Student: Which surface of the target does the binder cover? The target is a DUF982 domain-containing protein from Hyphomicrobiales, perhaps one domain of it, and the binder is a nanobody (VHH).
Target sequence: MSKRYHERWKRPVTVQLPSHGMQIVGSTHDAAECLMELWLPKDTSRAYDEALRVCLAVYDGEEPPEAARSAFVAAAAAAAIPYDQ
Starting binder sequence: EVQLVESGGGLVQPGGSLRLSCAASGVTSDNYIIGWFRQAPGKGREFVATHAYLLGMERTNYADSVKGRFTISRDNAGNSVYLQMNSLRAEDTAVYYCLFHDYTSSPNVPSIRYWGQGTQVTVSS

Predicted structure:
């Protein structure tokens, strides 16, 4: 596991989840938690799968933390989940 | 290639129990989501239960309609996942599908969802 997996993003992302309300997501770890626990996979998009892949890439030290932030925002957009970045 | 084979379906009375099994072959990933979806006649496919081992985390999720009655588990020695279904109700009648989704950090290896062919569960008096 890369030490950067827990590194705080420069700006957090806020998402409004149907079953869990507002979540503040500020790191790759927070994003993975959100995707895996709170974002139940009724209808997963390719952007959802890519967000988890990028989170794993940061975890493995293959990508910078800001790549996971971008992928997480793309997943929220694709799922029509309200967000503030 | 990953292949999934479900078994353990059948006819059971309300209040009864069944245990579904999903035998996975061809699995090479250490990062995955595995679980169960179901489809009743004339309805869409519905999330039932998932177990994820990904990013050094282990998480289990259930649909609200099955919480406290269904339990997902995995065989420590093999590539099998189970769904223990207790206190079965008529509305649990459906074809149950096993889902497996592996993950890799490489952008050159596709992240693919694999589905079994399904096993019928019928809850009827």
């Amino acid at each position: 596991m890369s030490k950067r997996y827990h590194e705080r993003w420069k700006r957090p992302v806020t998402v409004q989840l149907p079953s869990h309300g507002m979540q503040i997501v500020g790191s790759t770890h927070d994003a993975a938690e959100c995707l895996m626990e709170l974002w139940l996979p009724k209808d997963t998009s390719r952007a959802y799968d890519e967000a988890l892949r990028v989170c794993l890439a940061v975890y493995d030290g293959e990508e910078p933390p800001e790549a996971a932030r971008s992928a997480f925002v793309a997943a929220a957009a694709a799922a029509a989940i309200p967000y503030d970045q | 290639e990953v292949q999934l084979v479900e078994s353990g379906g059948g006819l059971v009375q309300p209040g009864g129990s069944l245990r579904l099994s999903c035998a996975a072959s061809g699995v090479t990933s250490d990062n995955y989501i595995i679980g169960w979806f179901r489809q009743a006649p004339g309805k869409g496919r519905e999330f039932v239960a998932t177990h994820a081992y990904l990013l050094g985390m282990e998480r289990t999720n259930y649909a609200d309609s099955v919480k406290g009655r269904f339990t997902i588990s995995r065989d420590n020695a093999g590539n099998s996942v189970y769904l223990q279904m207790n206190s079965l109700r008529a509305e649990d009648t459906a074809v149950y599908y096993c889902l497996f989704h592996d993950y890799t950090s490489s952008p050159n290896v596709p992240s693919i969802r694999y589905w079994g062919q399904g096993t019928q569960v019928t809850v009827s008096s």

Tutor: Mostly a helical face. A greasy strip of target residues, A32, M36, L52 and L56, runs between acidic ones: E33 and E37 on one side, D49 and D60 on the other. Target Y5 and Y59 lie near one end, and a loop from P41 to T44 borders the site. The binder's CDR2 covers the greasy strip with L54, L55 and M57, while its R59 forms salt bridges with E33 and E37. From CDR3, S105 reaches R53, L56, A57 and D60, and R113 pairs with D49. In CDR1, N31 rests on L56. All structures and binding outcomes discussed here come from computation; none has been measured in a laboratory.

Student: Take the mutant R59W/S105F/S106E, with one swap in CDR2 and two in CDR3. How does it alter the way the binder recognises the target?

Tutor: Recognition is predicted to worsen greatly, so the working design stays as it is. Before the swaps, R59 bridges target E33 and E37, S105 hydrogen-bonds to R53 and D60, and S106 only grazes R53. Afterwards the model finds no placement it can trust, so the new contacts can't be read. One likely factor is that tryptophan has no charge to offer the two glutamates, but the three swaps came together and none can be blamed alone.

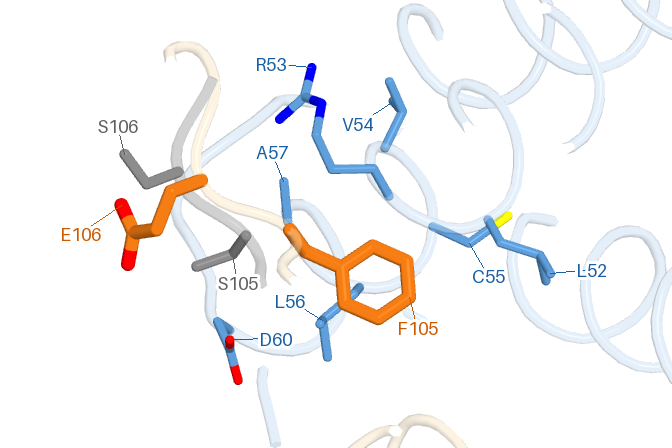
S105F and S106E, with the variant laid onto the earlier design's pose: old side chains are gray, new ones orange, and target residues, including R53, L56 and D60, blue. These views use one predicted model apiece and draw its polar contacts as dashes; the discussion ignores those that don't recur across predictions.

Student: Next is L55Y/S105A/R113H: one CDR2 swap and two in CDR3. Would this mutant bind the target less well than the working design?

Tutor: Yes, far less well, according to the prediction, and the working design is kept. L55 sits among target Y5, A32, C55, L56 and Y59, S105 holds R53 and D60, and R113 bonds to T44 and pairs with D49. With the swaps, the modelled complex becomes too uncertain to interpret. Alanine lacks the hydroxyl that lets S105 bond to D60 through its side chain, which may contribute.

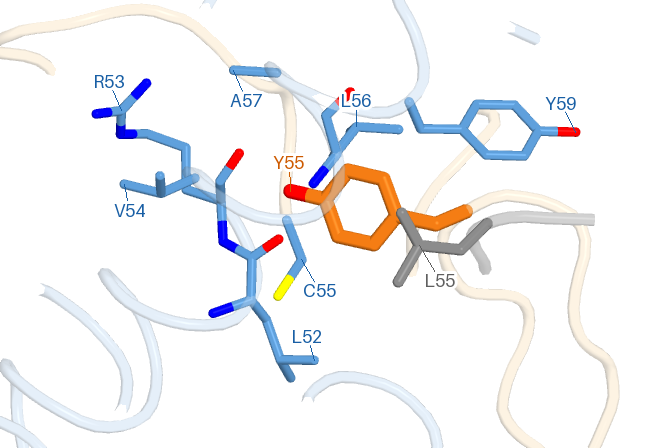
L55Y, with the variant laid onto the earlier design's pose, near target residues L52, L56 and Y59.

Student: What about L54I/T104S/S105L, again spanning CDR2 and CDR3? Is this mutant predicted to be an improvement on the working design?

Tutor: No, a large step backward in the prediction, and the working design is unchanged. L54 lies against target M36 and L52, T104 has only slight contact with R53 and L56, and S105 makes its usual bonds to R53 and D60. None of these contacts can be followed into the mutant, whose pose is unreliable. Leucine at 105 puts a purely greasy side chain where a polar one met D60, a plausible part of the loss. L54I is a much milder change, but it wasn't tested alone.

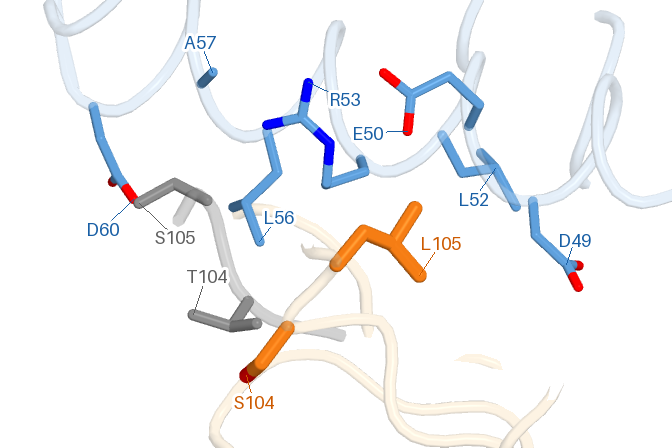
S105L and T104S, with the variant laid onto the earlier design's pose, near target residues R53, L56 and D60.

Student: Now M57N/R59K/T104I, with two swaps in CDR2 and one in CDR3. How does recognition of the target change?

Tutor: It is predicted to worsen, so the working design stands. Here the contacts are readable. M57 packs against target A32, E33 and M36, but N57 has no lasting contact. R59 bridges both E33 and E37, while K59 keeps only E37. I104 touches R53 and L56 as lightly as T104 did. Nearby, the binder's framework residue N61 loses its hydrogen bond to the backbone of M36. A polar asparagine probably suits the greasy patch around A32 and M36 less well than methionine.

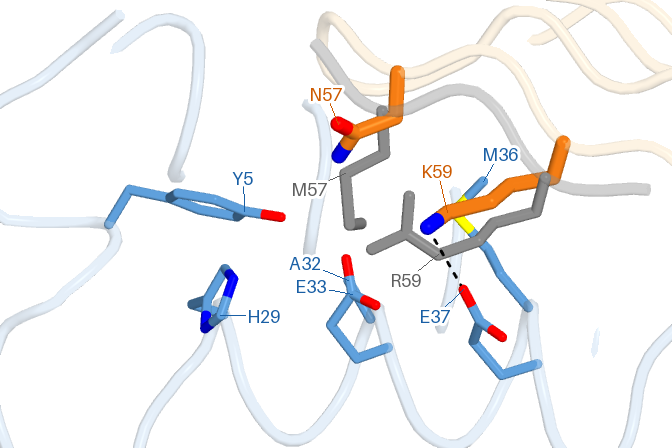
R59K and M57N, near target residues A32, E33, M36 and E37.

Student: Consider L55A/M57L/T104N, at two CDR2 positions and one in CDR3. Would it bind less well than the working design?

Tutor: No, it is predicted to bind better, and it becomes the new working design. A55 gives up contact with target A32 and C55 but still packs on Y5, L56 and Y59, and its backbone now hydrogen-bonds to Y5. L57 covers the same A32, E33 and M36 as methionine did. N104 still only brushes R53 and L56, while P107, elsewhere in CDR3, now rests on R53. The smaller alanine may let the loop sit closer to Y5, though the gain belongs to the three swaps jointly.

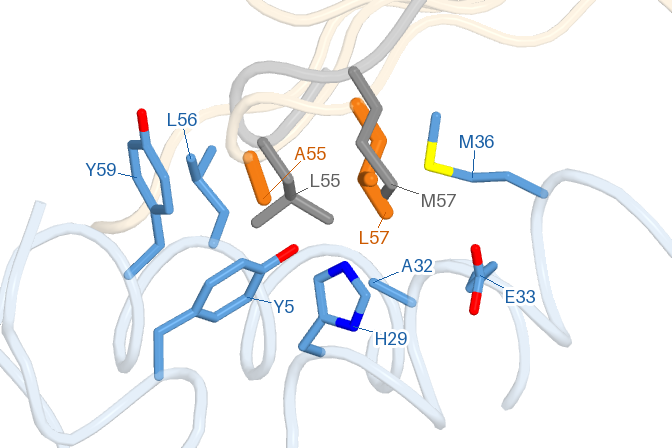
L55A and M57L, near target residues Y5, A32, M36 and Y59.

Student: Building on that, try Y53L/G56I/I112E: two CDR2 swaps and one in CDR3. Is an improvement predicted?

Tutor: No, a step backward is predicted, and the working design with A55, L57 and N104 is kept. L53 grazes target M36 just as Y53 did, and position 112 has no lasting contact before or after. I56 does gain packing on Y59, L57 reaches H29, and S105 bonds to E62. Against that, A55 loses L56, and R113 loses its hydrogen bond to the backbone of T44. Gains and losses are mixed, so the contacts alone don't settle why the mutant falls.

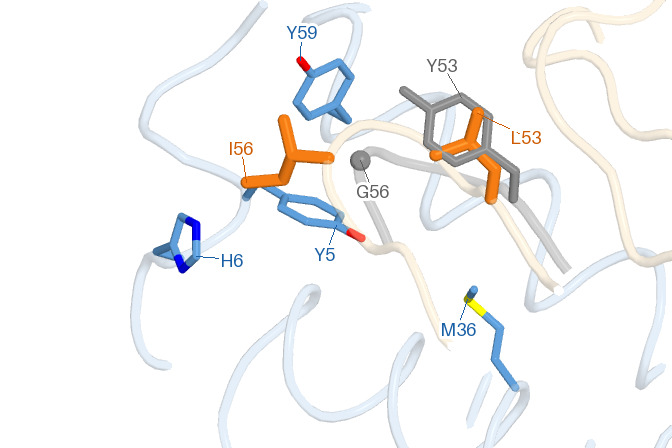
G56I and Y53L, near target residues Y5, H6, M36 and Y59.

Student: How would A55R/L57S/S105V, two swaps in CDR2 and one in CDR3, alter recognition of the target?

Tutor: Recognition is predicted to worsen greatly; the working design stays. A55 was nestled by target Y5, L56 and Y59, L57 covered A32, E33 and M36, and S105 held R53 and D60. The mutant yields no dependable pose, so the fate of each contact is unknown. Serine at 57 is small and polar, probably a poor cover for A32 and M36, but all three sites changed at once.

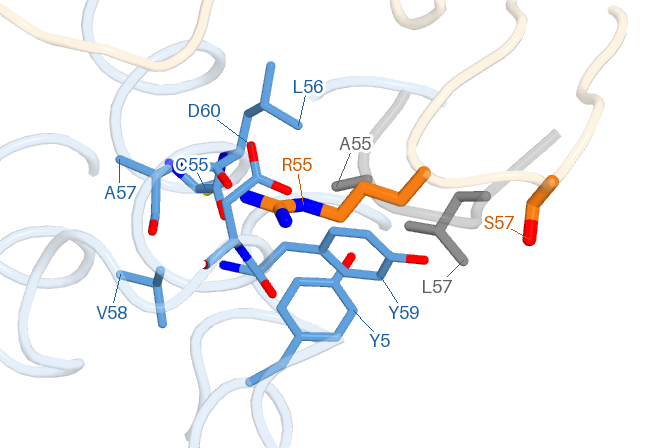
A55R and L57S, with the variant laid onto the earlier design's pose, near target residues Y5, L56 and Y59.

Student: Would N31F/R59K/R113K, with one swap in each CDR, bind less well than the working design?

Tutor: Yes, far less well, by prediction, and nothing is carried forward. N31 packs on target L56, R59 bridges E33 and E37, and R113 pairs with D49 while bonding to the backbone of T44. Both lysines keep the positive charge, yet the model can't place this mutant with confidence. The contacts therefore don't show which swap does the harm.

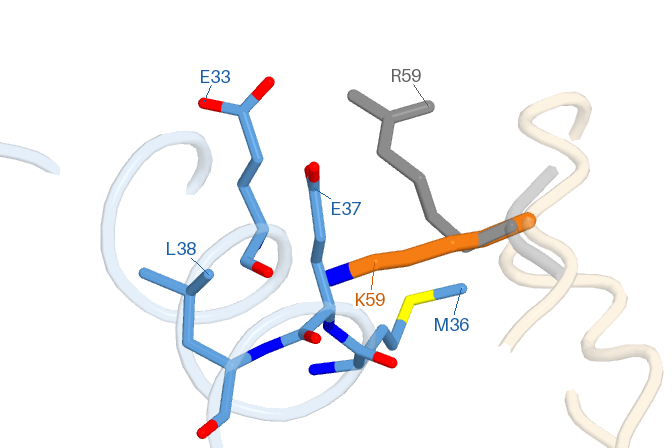
R59K, with the variant laid onto the earlier design's pose, near target residues E33, M36 and E37.

Student: And N31R/R59Q/Y103S, once more with one swap per CDR: is this mutant predicted to be an improvement?

Tutor: No, it is a large step backward in the prediction, so the working design remains. Besides the roles of N31 and R59 already described, Y103 packs on target D49 and L52 and hydrogen-bonds to D49. No reliable arrangement emerges after the swaps. Glutamine is uncharged and can't form salt bridges with E33 and E37, which probably matters, though the other two swaps may too.

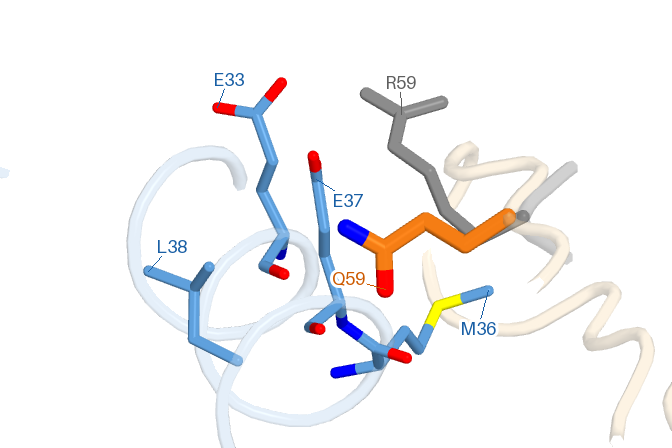
R59Q, with the variant laid onto the earlier design's pose, near target residues E33, M36 and E37.

Student: How does N31D/T50Y/S106K, in CDR1, CDR2 and CDR3 in turn, affect recognition?

Tutor: It is predicted to become much worse, and the working design is retained. The starting contacts are modest: N31 on target L56, S106 lightly against R53, and T50 with nothing lasting. The mutant's pose is too doubtful to read, so the contacts can't explain why changes at such quiet positions cost so much.

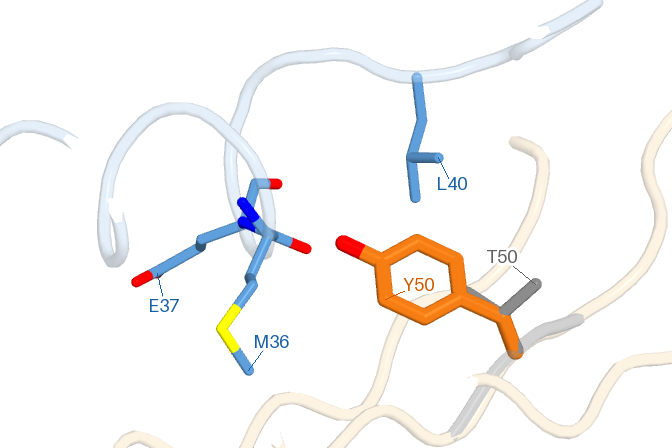
T50Y, with the variant laid onto the earlier design's pose, near target residues M36, E37 and L40.

Student: Here is an all-CDR3 mutant, S105E/P107T/S111D. Would it bind less well than the working design?

Tutor: Yes, far less well, as modelled, so the working design holds. The binder shifts to a different pose. E105 forms a salt bridge with target R8 in place of S105's contacts with R53, L56, A57 and D60. T107 and D111 have no lasting contact, whereas P107 packed on R53 and S111 grazed D49. H101 also leaves D49. An acidic side chain is probably unwelcome beside D60, which would fit the move.

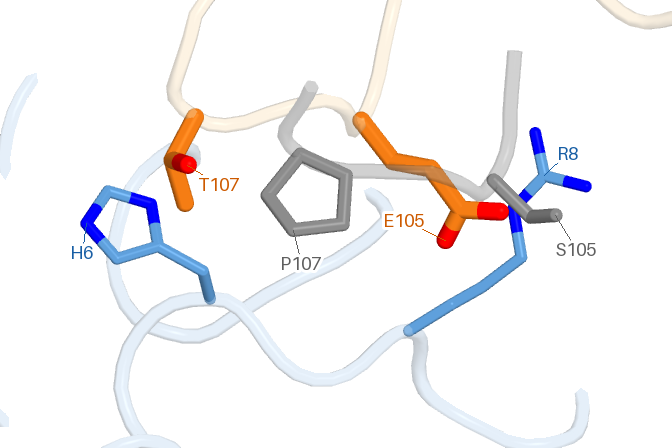
S105E and P107T, with the old binder laid onto the new pose, near target residues H6 and R8.

Student: What of A52V/A55K/R59K, all in CDR2? Is it predicted to be an improvement on the working design?

Tutor: No, a large step backward is predicted, and the working design is unchanged. A52 only skims target M36, A55 fits by Y5, L56 and Y59, and R59 bridges E33 and E37. The mutant can't be placed reliably. A long, charged lysine at 55 is likely a poor replacement for a small alanine between those greasy and aromatic neighbours, but its separate effect is unknown.

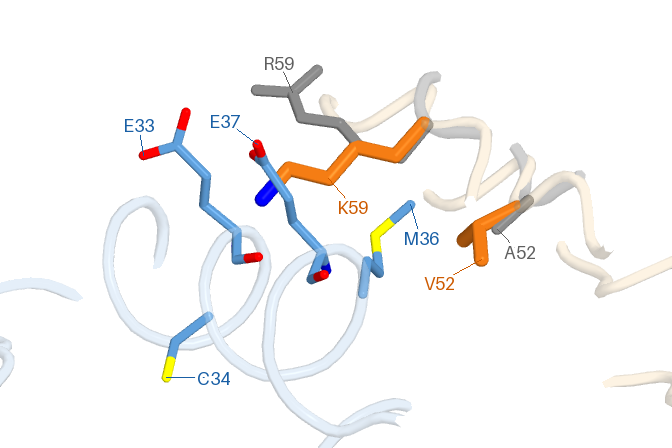
R59K and A52V, with the variant laid onto the earlier design's pose, near target residues E33, M36 and E37.

Student: How would Y53R/G56I/S106D, two swaps in CDR2 and one in CDR3, alter recognition?

Tutor: Recognition is predicted to worsen greatly, and the working design is kept. R53 of the binder still just touches target M36, and D106 still just touches the target's own R53. I56 gains packing on Y59, and L54 gains L56. However, A55 loses its backbone bond to Y5 and its packing on Y5 and L56. That loss may contribute, but it seems small beside so large a predicted drop.

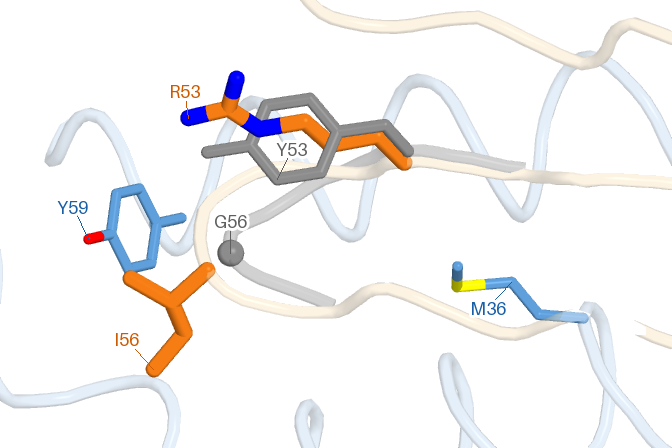
G56I and Y53R, near target residues M36 and Y59.

Student: Would L57S/N104W/S105W, with one CDR2 swap and two in CDR3, bind less well?

Tutor: Yes, far less well in the prediction; the working design stays. L57 had covered target A32, E33 and M36, N104 barely met R53 and L56, and S105 bonded to R53 and D60. The model offers no trustworthy pose with the swaps. Two bulky tryptophans side by side probably crowd a spot that held small side chains, though L57S could be hurting as well.

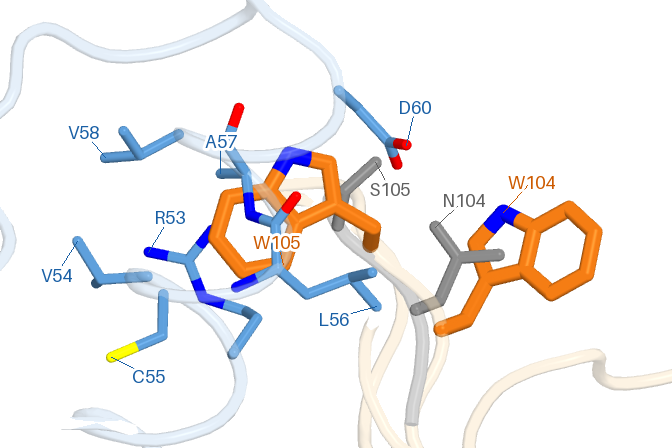
S105W and N104W, with the variant laid onto the earlier design's pose, near target residues R53, L56 and D60.

Student: Then I33K/P107Y/R113I, one swap in CDR1 and two in CDR3: an improvement, by prediction?

Tutor: No, a large step backward, and the working design is retained. I33 lightly touches target Y48 and L52, P107 packs on R53, and R113 bridges D49 and bonds to the backbone of T44. The mutant's modelled position is unreliable. Isoleucine has no charge to pair with D49, a likely cost, but one that can't be separated from the other two swaps.

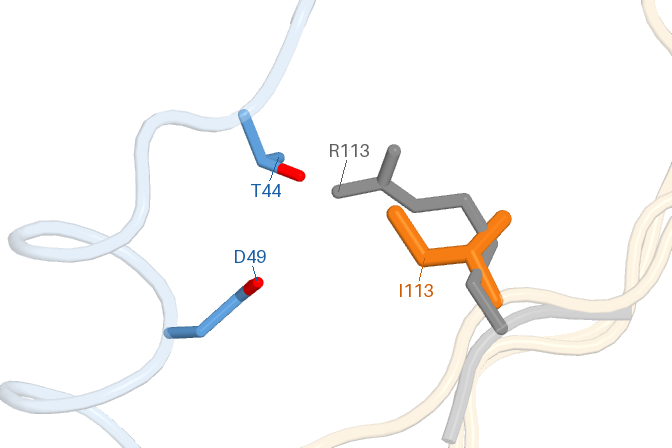
R113I, with the variant laid onto the earlier design's pose, near target residues T44 and D49.

Student: How does S29F/H101K/S106N, with one swap in CDR1 and two in CDR3, change recognition of the target?

Tutor: Recognition is predicted to improve, and this mutant becomes the working design. The listed contacts hardly move: position 29 has no lasting contact either way, K101 packs on target D49 as H101 did, and N106 still only grazes R53. Lysine's positive charge probably suits the acidic D49 better than histidine. Even so, the contacts don't prove that, and the other swaps may share in the gain.

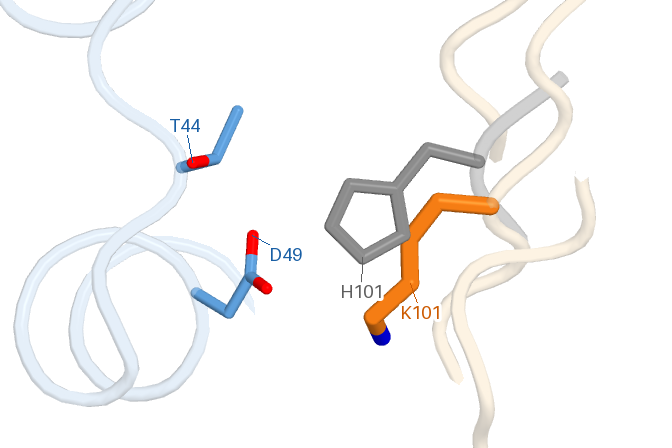
H101K, near target residues T44 and D49.

Student: From there, take L54F/Y103F/N106S, with one CDR2 swap and two in CDR3. Would it bind less well than the working design?

Tutor: Yes, less well, the prediction says, so the working design stays. F54 touches more of the target than L54 did, adding A32, C55 and L56 to M36 and L52. F103 keeps L52 but loses both packing and the hydrogen bond to D49, since phenylalanine has no hydroxyl. S106 grazes R53 as before. S105 gains a bond to E62 but loses packing on D60, K101 leaves D49, and A55 leaves L56. Losing polar contact at D49 may outweigh the extra greasy contact.

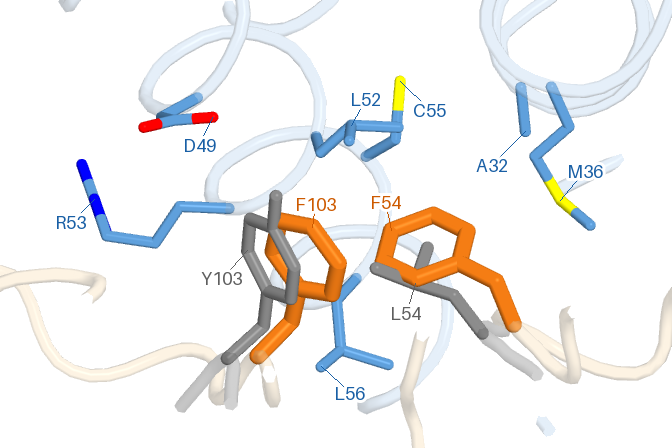
L54F and Y103F, near target residues M36, D49, L52 and L56.

Student: Which design is the overall best, then?

Tutor: The one carrying S29F, L55A, M57L, H101K, T104N and S106N. It is predicted to bind far better than the starting design, with a confidently modelled interface, though whether it really binds is unknown.
Final binder sequence: EVQLVESGGGLVQPGGSLRLSCAASGVTFDNYIIGWFRQAPGKGREFVATHAYLAGLERTNYADSVKGRFTISRDNAGNSVYLQMNSLRAEDTAVYYCLFKDYNSNPNVPSIRYWGQGTQVTVSS

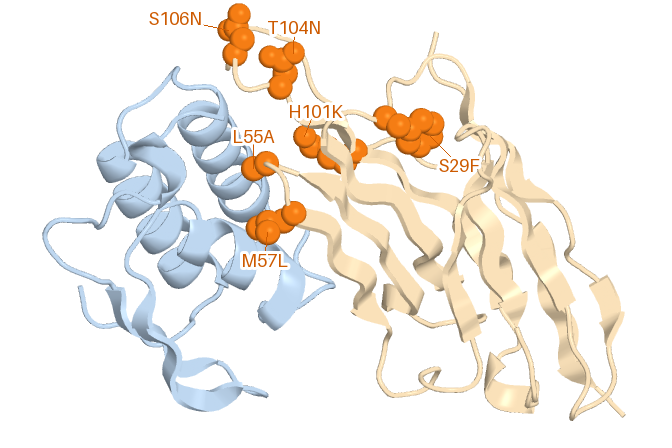
The whole final complex, with the target pale blue, the binder pale orange, and the side chains that differ from the start shown as orange spheres.

Student: What does this target want from a binder?

Tutor: The predictions favor greasy side chains over the greasy strip, with charged and polar ones at its acidic edges. In CDR2, leucine at 54 and 57 suits target M36 and its neighbours; asparagine or serine at 57 appears only in mutants that fall. Position 55 seems to want something small near Y5 and Y59: alanine came with a gain, while tyrosine, arginine and lysine came with large losses. Arginine at 59 faces E33 and E37, and even lysine there never accompanies a gain.

In CDR3, keep serine at 105. Six replacements, whether small, greasy, bulky or acidic, all come with large predicted losses. Keep tyrosine at 103 and arginine at 113 for D49, and favor lysine at 101 beside them. In CDR1, asparagine at 31 looks worth leaving alone.

Avoid removing positive charge opposite the acidic residues, and don't count contacts as if each were a gain: isoleucine at 56 and phenylalanine at 54 both add packing in mutants that get worse. Hold all this with some doubt, because every mutant combined three swaps and no position was tested alone.